The site on this molybdopterin synthase sulfur carrier subunit mixes charge with grease. An aspartate sits directly beside a leucine, a patch of aliphatic residues and prolines lies nearby, and arginines and exposed backbone border them. An antibody Fv must cover the nonpolar surface while finding partners for the polar groups it buries. The structures and binding effects described here all come from computation, and none is an experimental observation.

Target sequence: MQDNAMQIDPTPLARGNATLRISLFAGMADLAGCRAVEIEWAGGSVALLRSSLAAALPAIEPLLGRSAVAVGGVYATNEATVPCDAEVAIIPPVSGG

Starting Fv, with each chain numbered sequentially: VH: QVQLQQSGPELEKPGASVKISCKASGYDITDEAMNWVKQSHGKSLEWIGLIILGYDIISYNQKFRGKATLTVDKSSSTAYMDLLSLTSEDSAVYFCARHDLFDMERDYWGSGTPVTVSS VL: DIELTQSPAIMSASPGEKVTMTCSASSSSDIVHWYQQKSGTSPKRWIYDVSNLASGVPGRFSGSGSGNSYSLTISSVEAEDDATYYCQQIKNLKATFGSGTKVEIK

Predicted complex (target, then binder):
Amino acid sequence: MQDNAMQIDPTPLARGNATLRISLFAGMADLAGCRAVEIEWAGGSVALLRSSLAAALPAIEPLLGRSAVAVGGVYATNEATVPCDAEVAIIPPVSGG
Amino acid sequence: QVQLQQSGPELEKPGASVKISCKASGYDITDEAMNWVKQSHGKSLEWIGLIILGYDIISYNQKFRGKATLTVDKSSSTAYMDLLSLTSEDSAVYFCARHDLFDMERDYWGSGTPVTVSS
Amino acid sequence: DIELTQSPAIMSASPGEKVTMTCSASSSSDIVHWYQQKSGTSPKRWIYDVSNLASGVPGRFSGSGSGNSYSLTISSVEAEDDATYYCQQIKNLKATFGSGTKVEIK
């Protein structure tokens, strides 16, 4: 049991995480009903980003799983790093067997 | 050129079922959303549901759950809608419509399948 | 689920008149489409993503709005504009059409 009388009472630190705005591609935005999604993002892989985005938009999760991710305007692999301040877009894949 | 060809008019008795088809050409039917829309005579459009087979997505209007079942047969490039337990309230024109995942501007509609449920 | 209410349900206009119809949403979505349907035909996407005219749509048509309220305006109606106009939104893979506005040209 922690004694609050002995605690330093600092102003809460500024958030270490950025709010990352993830743009959805036109048709995906249409089906979701939003042009972008904001998530809290501390940095991480594209794979982690996909999981976080799926949690924010569970209805369209199957579309997200097959979509490409662009970071700073460049397609990225699942292993690529997405910085806190990245420009991120989700692109549905082009049909191609 | 995308085209959607729907099956012809249906005349059914109450309690029966009907299966309406929508044959797609000009694209891979699994890659885009196929929507189904009901229009009763002189009335507004009602969205029934959509299916995107390539993504394992089927979404229904709550009103039509248990009434309509959506399927796609890739080998024949045909989408189907089954209507169950027909009543006179199911008498309408039923449209299939392709929703483009890539481009909000374009859509493609079948010409509609009239269904008449006799009393 | 989204409910879309259109107003008015029916209107009459003479050629050259300006007409405006509205679409009120019960839940906000960023994206609204408009469809034109002539009697005996399939609907056609007419305006997409609030304000963009589909290919081939005359420049006298415009769309506007945000949040819960959207409008379609025809600046100077012509006989060929006689049709019913529907708004539409999609959210979480569920689409809703508005109740429709029937425009009758005298």

In the starting model, heavy-chain H99 and light-chain H33 hydrogen-bond to target D30, while light-chain I90 and L93 cover target L31. CDR-L1 follows target G33 to R35, and CDR-H2 rests on target P62, L63 and R66. Each variant is compared with the template, the best design up to that point.

Heavy-chain I57P with light-chain L93R comes out behind in the prediction. In the template, I57 lies against target P62 and L63, and L93 against target L31 and I60. The variant has no reliable pose. Proline may distort CDR-H2 and arginine may suit the nonpolar patch poorly, but their effects cannot be separated.

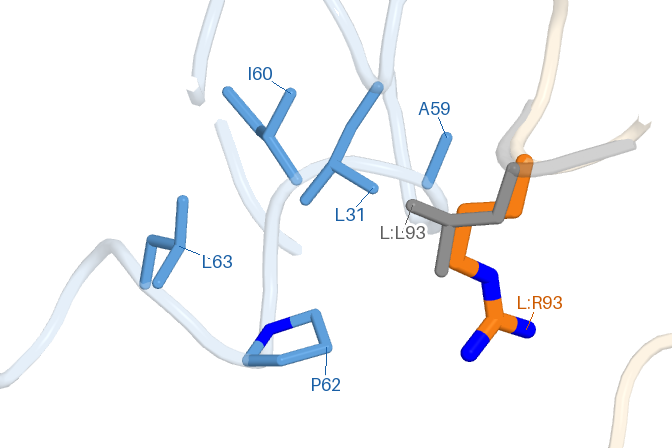
Light-chain L93R near target L31, A59, I60, P62 and L63, with the old side chain in gray, the new one in orange and target residues in blue. Here and below, any dashes link polar atoms that lie close in one sampled model; the text follows the consensus of the predictions, so the two can differ.

Light-chain D49T leaves the prediction about level. The aspartate forms a salt bridge with target R35, which threonine only grazes. Heavy-chain H99 also loses its hydrogen bond to target D30, while heavy-chain Y55 gains target P93. The salt bridge appears dispensable here, perhaps because water competes for it.

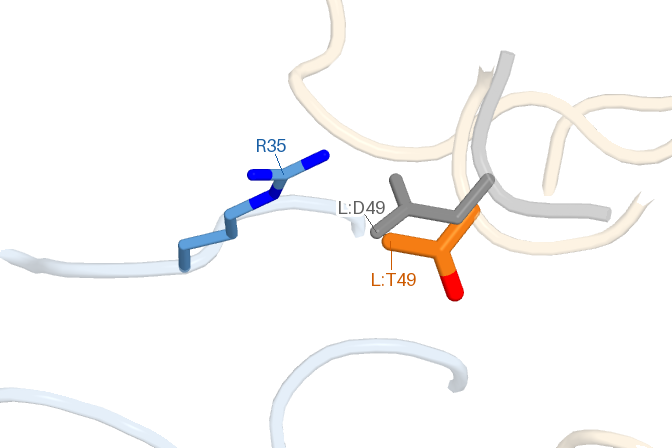
Light-chain D49T beside target R35.

Heavy-chain H99R with light-chain L93F also draws even with the template. Arginine replaces the histidine's hydrogen bond to target D30 with a salt bridge, though packing on D30 and L31 is lost. Phenylalanine keeps the leucine's contacts and adds target A59 and L63. The broader coverage brings no net predicted gain.

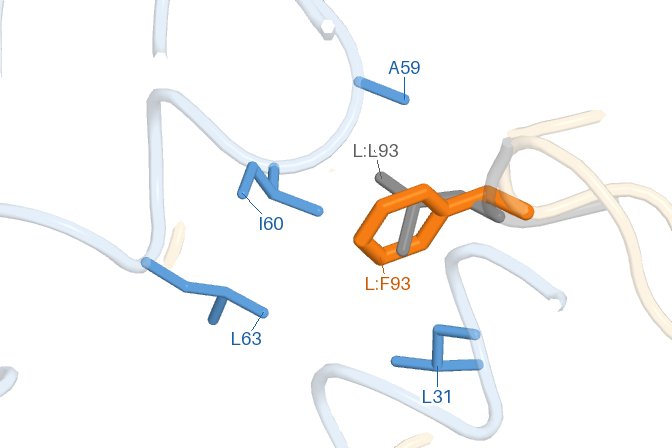
Light-chain L93F with target L31, A59, I60 and L63.

Light-chain I31Q/V50S comes out far behind in the prediction. I31 ordinarily packs on target A29, and V50 just brushes target R35. With both made polar, no dependable pose emerges. Lost nonpolar cover at the edge of the site is a plausible cause, although neither substitution is tested alone.

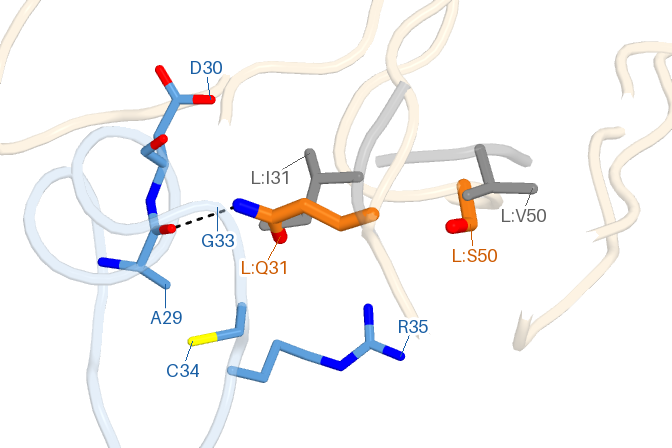
Light-chain I31Q/V50S near target A29, D30, G33, C34 and R35.

For light-chain D30Y, the prediction is essentially unchanged. Tyrosine lies against target G33 and C34 and keeps a hydrogen bond from its own backbone to target R35. The aspartate's bonds to the backbone of G33 and R35 disappear, as does that from light-chain S29 to G33. The new packing may compensate.

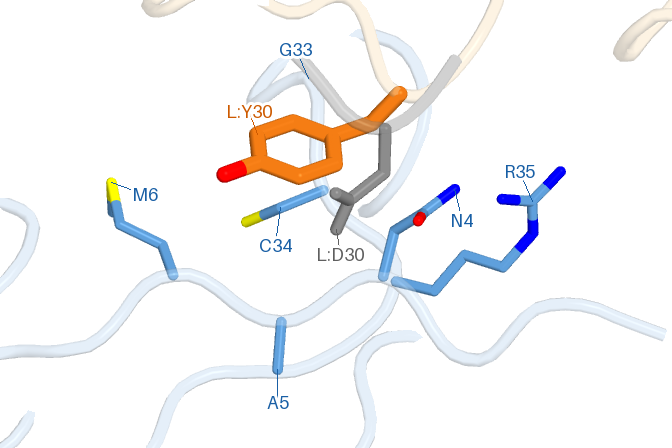
Light-chain D30Y alongside target G33, C34 and R35.

Heavy-chain Y55S/D100Q comes out neither ahead nor behind. Serine still touches target R66 but gives up the tyrosine's packing on target P62 and L63, and position 100 has no lasting target contact with either residue. The aromatic ring seems unnecessary in this combination, so the starting design remains the template.

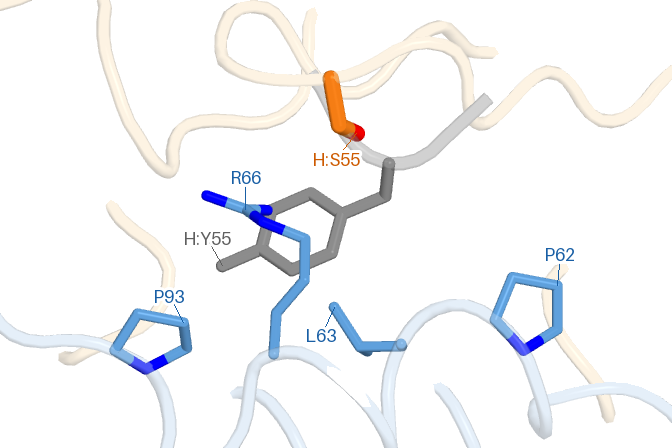
Heavy-chain Y55S with target P62, L63, R66 and P93.

Heavy-chain Y55G/F102I falls far behind in the prediction. It removes the same tyrosine ring along with a phenylalanine that only skims target A26, and the complex cannot be modelled with confidence. Since serine was tolerated at 55, lost ring contacts are an unlikely full explanation. Glycine's flexibility or a branched residue in CDR-H3 may disturb the loops.

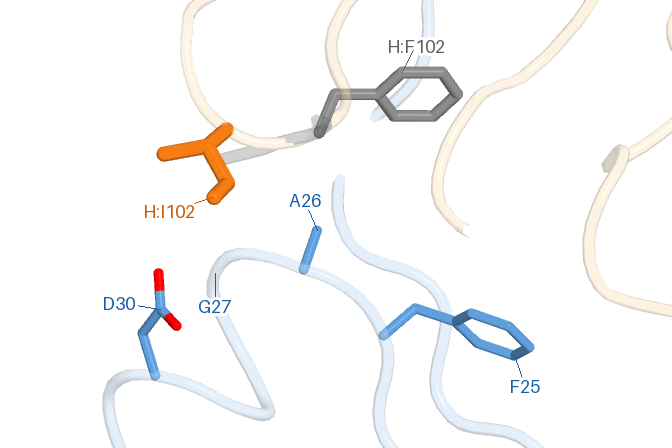
Heavy-chain F102I near target F25, A26, G27 and D30.

The single substitution light-chain I90Q comes out far behind. Isoleucine packs against target D30 and L31 at the centre of the site, and with glutamine the model finds no trustworthy pose. A polar amide pressed against leucine would probably shed water without finding new partners.

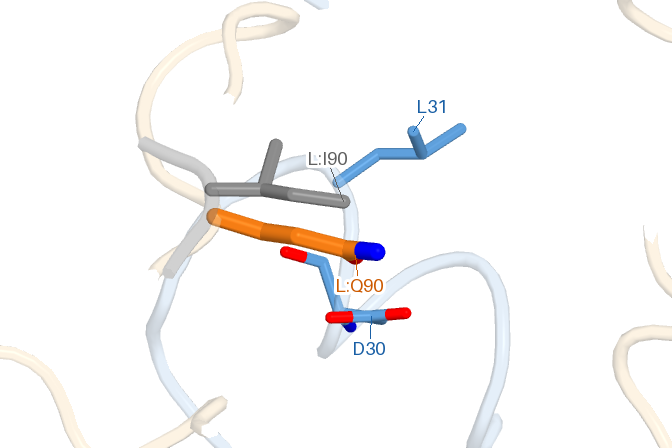
Light-chain I90Q, laid onto the earlier design's pose, with target D30 and L31.

Heavy-chain H99R by itself comes out ahead in the prediction and becomes the template. Like histidine, arginine packs on target D30 and L31, but it turns the hydrogen bond with D30 into a salt bridge. Its positive charge probably suits the enclosed carboxylate better. In hindsight, light-chain L93F seems to have cancelled this benefit in the earlier pairing.

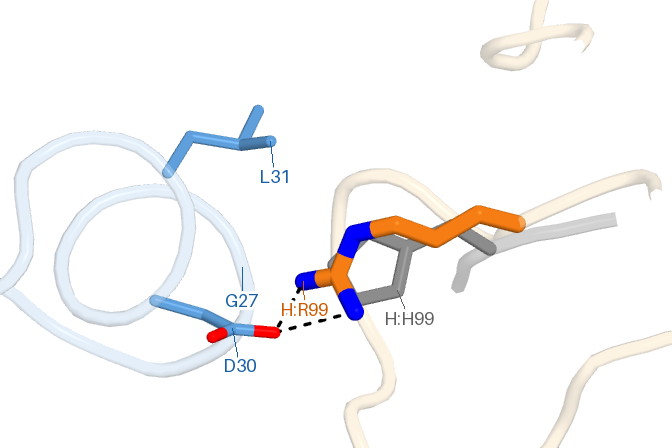
Heavy-chain H99R with target G27, D30 and L31.

Heavy-chain L53D/M104L moves ahead again and is carried forward. Position 53 has no persistent target contact before or after, and leucine covers target A26 and D30 as methionine did. Heavy-chain E32 gains a hydrogen bond to target S95, while heavy-chain F102 leaves target P92 and P93. The less flexible leucine may help, but the contacts credit neither substitution clearly.

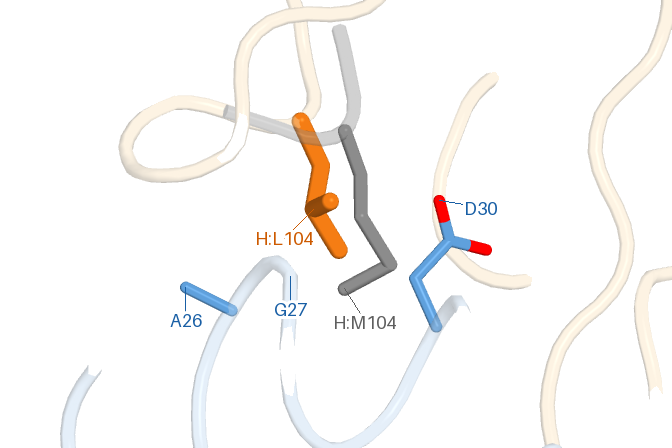
Heavy-chain M104L against target A26, G27 and D30.

With light-chain I90V/N92Q, the design comes out behind in the prediction. The shorter valine keeps target L31 but loses target D30. Glutamine preserves the backbone bonds to target L31 and A32, and adds packing on target L57 and a bond to the backbone of target A59. Heavy-chain E32 lets go of target S95. Thinner central packing may outweigh the peripheral gains.

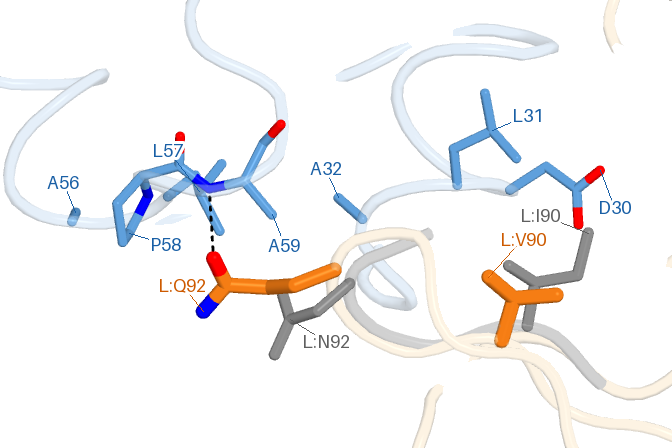
Light-chain I90V/N92Q with target D30, L31, A32, L57 and A59.

Light-chain D30L/D49G trails the template by a wide margin. Leucine retains none of the aspartate's hold on target G33 to R35, and glycine forfeits the salt bridge to R35. Bonds from light-chain S29 and heavy-chain E32 also go, despite some new packing elsewhere. Each aspartate was replaceable singly, which suggests that R35 needs at least one polar partner, although these particular replacements may be at fault.

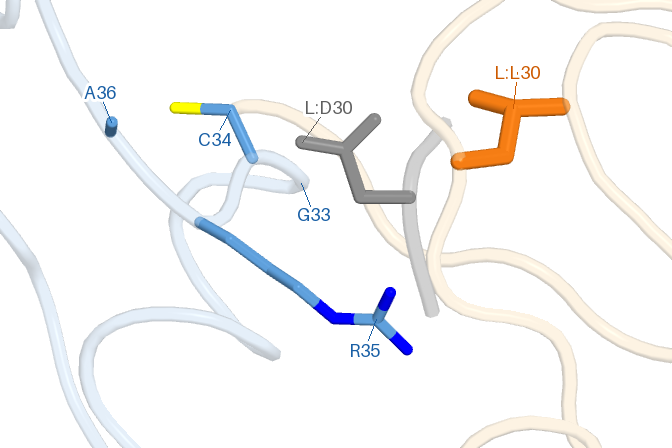
Light-chain D30L beside target G33, C34, R35 and A36.

Light-chain K91G/N92L likewise comes out far behind in the prediction. Position 91 makes only glancing contact either way. Leucine packs on target A32, L57 and A59 but lacks the asparagine's backbone bonds to target L31 and A32, and other contacts shift across the interface. Because those bonds use the main chain, their loss suggests that CDR-L3 has changed shape or position.

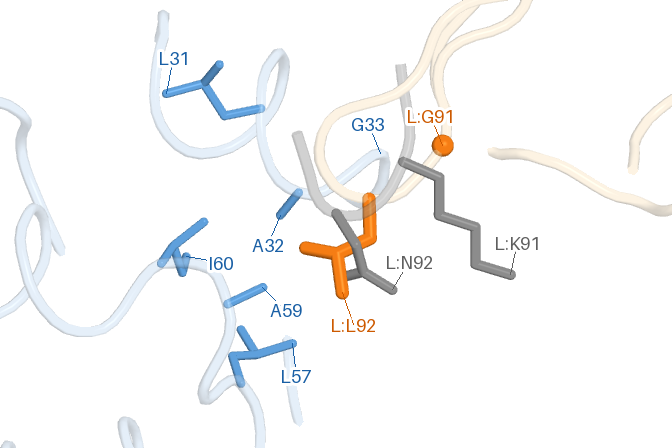
Light-chain K91G/N92L near target L31, A32, G33, L57 and A59.

The prediction puts heavy-chain F102D/L104H far behind as well. Aspartate abandons the phenylalanine's packing on target V94 and meets the surrounding residues only lightly. Histidine touches target A26 and bonds to its backbone, but loses the leucine's contact with target D30. Uncovering D30, or bringing an acid near this largely nonpolar surface, could explain the drop.

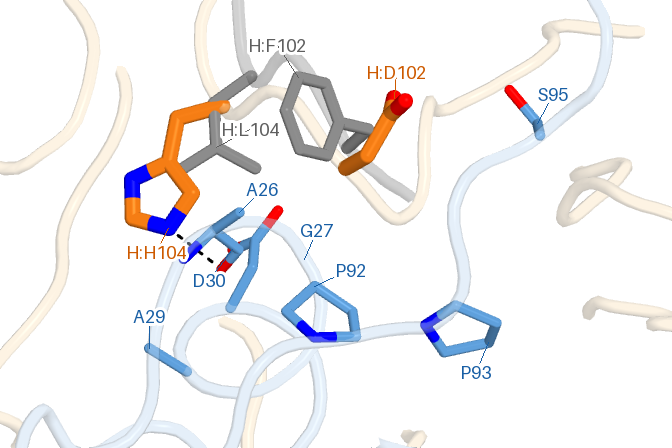
Heavy-chain F102D/L104H with target A26, G27, D30, P92, P93 and S95.

Light-chain L93E, on its own, comes out far behind. The template's leucine sits among target L31, A59 and I60 and forms a backbone bond with L31, whereas glutamate yields no credible pose. Burying a charge here is probably costly, a reading consistent with the earlier variant carrying L93R.

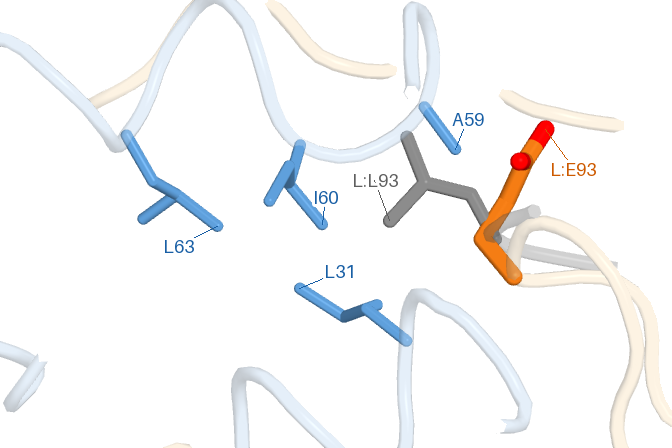
Light-chain L93E facing target L31, A59, I60 and L63.

Heavy-chain R106F also lands far behind in the prediction. The arginine has no stable contact with the target, yet the variant lacks a reliable pose. Interface contacts do not explain this, although R106 may support the shape of CDR-H3.

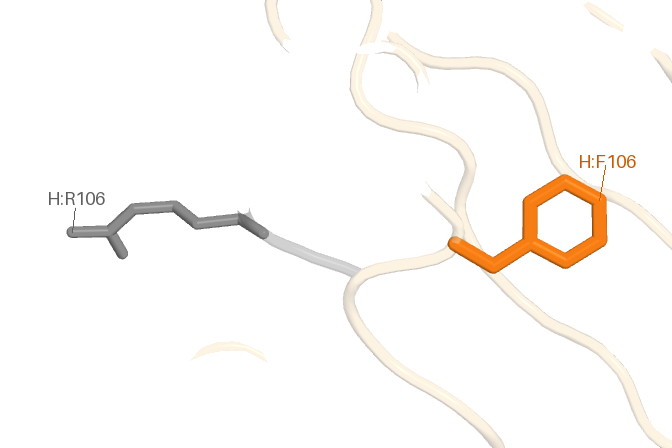
Heavy-chain R106F laid onto the earlier design's pose, with no target residue close enough to be drawn.

Heavy-chain A33P with light-chain D30N comes out ahead and becomes the template. Proline just reaches target L31, where alanine had no steady contact. Asparagine keeps the packing and its own backbone bond with target R35 but drops the aspartate's other contacts, while light-chain I31 gains R35. The contacts offer no clear explanation, and either a stiffer CDR-H1 or the removed charge could contribute.

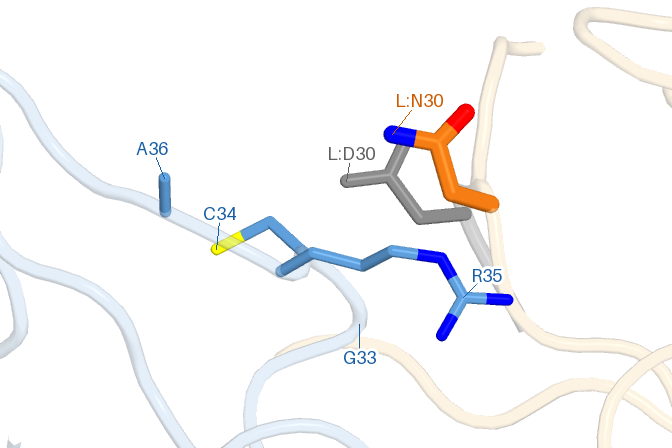
Light-chain D30N with target G33, C34, R35 and A36.

Heavy-chain F102S makes no appreciable difference to the prediction and is not adopted. Serine gives up the packing on target V94 and only brushes target A26 and P92. The ring therefore seems optional, and its removal alone is unlikely to explain the earlier setbacks involving this position.

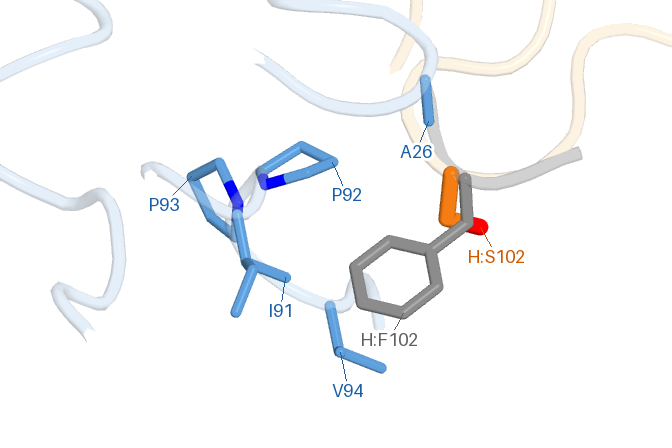
Heavy-chain F102S near target A26, I91, P92, P93 and V94.

The best design overall carries heavy-chain A33P/L53D/H99R/M104L and light-chain D30N. It comes out far ahead of the start in the prediction, with a confidently modelled interface.

Final Fv: VH: QVQLQQSGPELEKPGASVKISCKASGYDITDEPMNWVKQSHGKSLEWIGLIIDGYDIISYNQKFRGKATLTVDKSSSTAYMDLLSLTSEDSAVYFCARRDLFDLERDYWGSGTPVTVSS VL: DIELTQSPAIMSASPGEKVTMTCSASSSSNIVHWYQQKSGTSPKRWIYDVSNLASGVPGRFSGSGSGNSYSLTISSVEAEDDATYYCQQIKNLKATFGSGTKVEIK

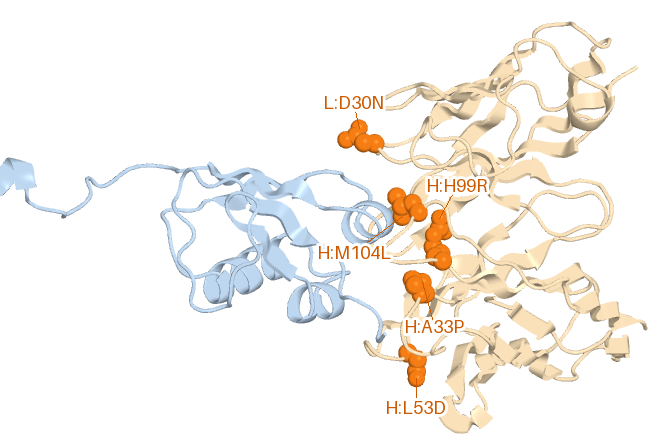
The final complex, with the target in pale blue, the binder in pale orange and the side chains that differ from the start as orange spheres.

The predictions favor a binder built around target D30 and L31. The aspartate is best met by arginine at heavy-chain 99, the only gain traced to a single substitution, with light-chain H33 and heavy-chain L104 alongside. The leucine and its neighbours call for aliphatic cover from isoleucine at light-chain 90 and leucine at light-chain 93, together with a CDR-L3 backbone that pairs with target L31 and A32. At the rim, the models favor keeping light-chain I31 and V50 nonpolar and retaining a polar contact to target R35, while light-chain 30 and 49 and heavy-chain 55 and 102 accept some replacements. They disfavor a polar residue at light-chain 90, a charge at light-chain 93 and phenylalanine in place of heavy-chain R106. Glycine substitutions also warrant caution, since every variant containing one falls far behind, though always in company with another change.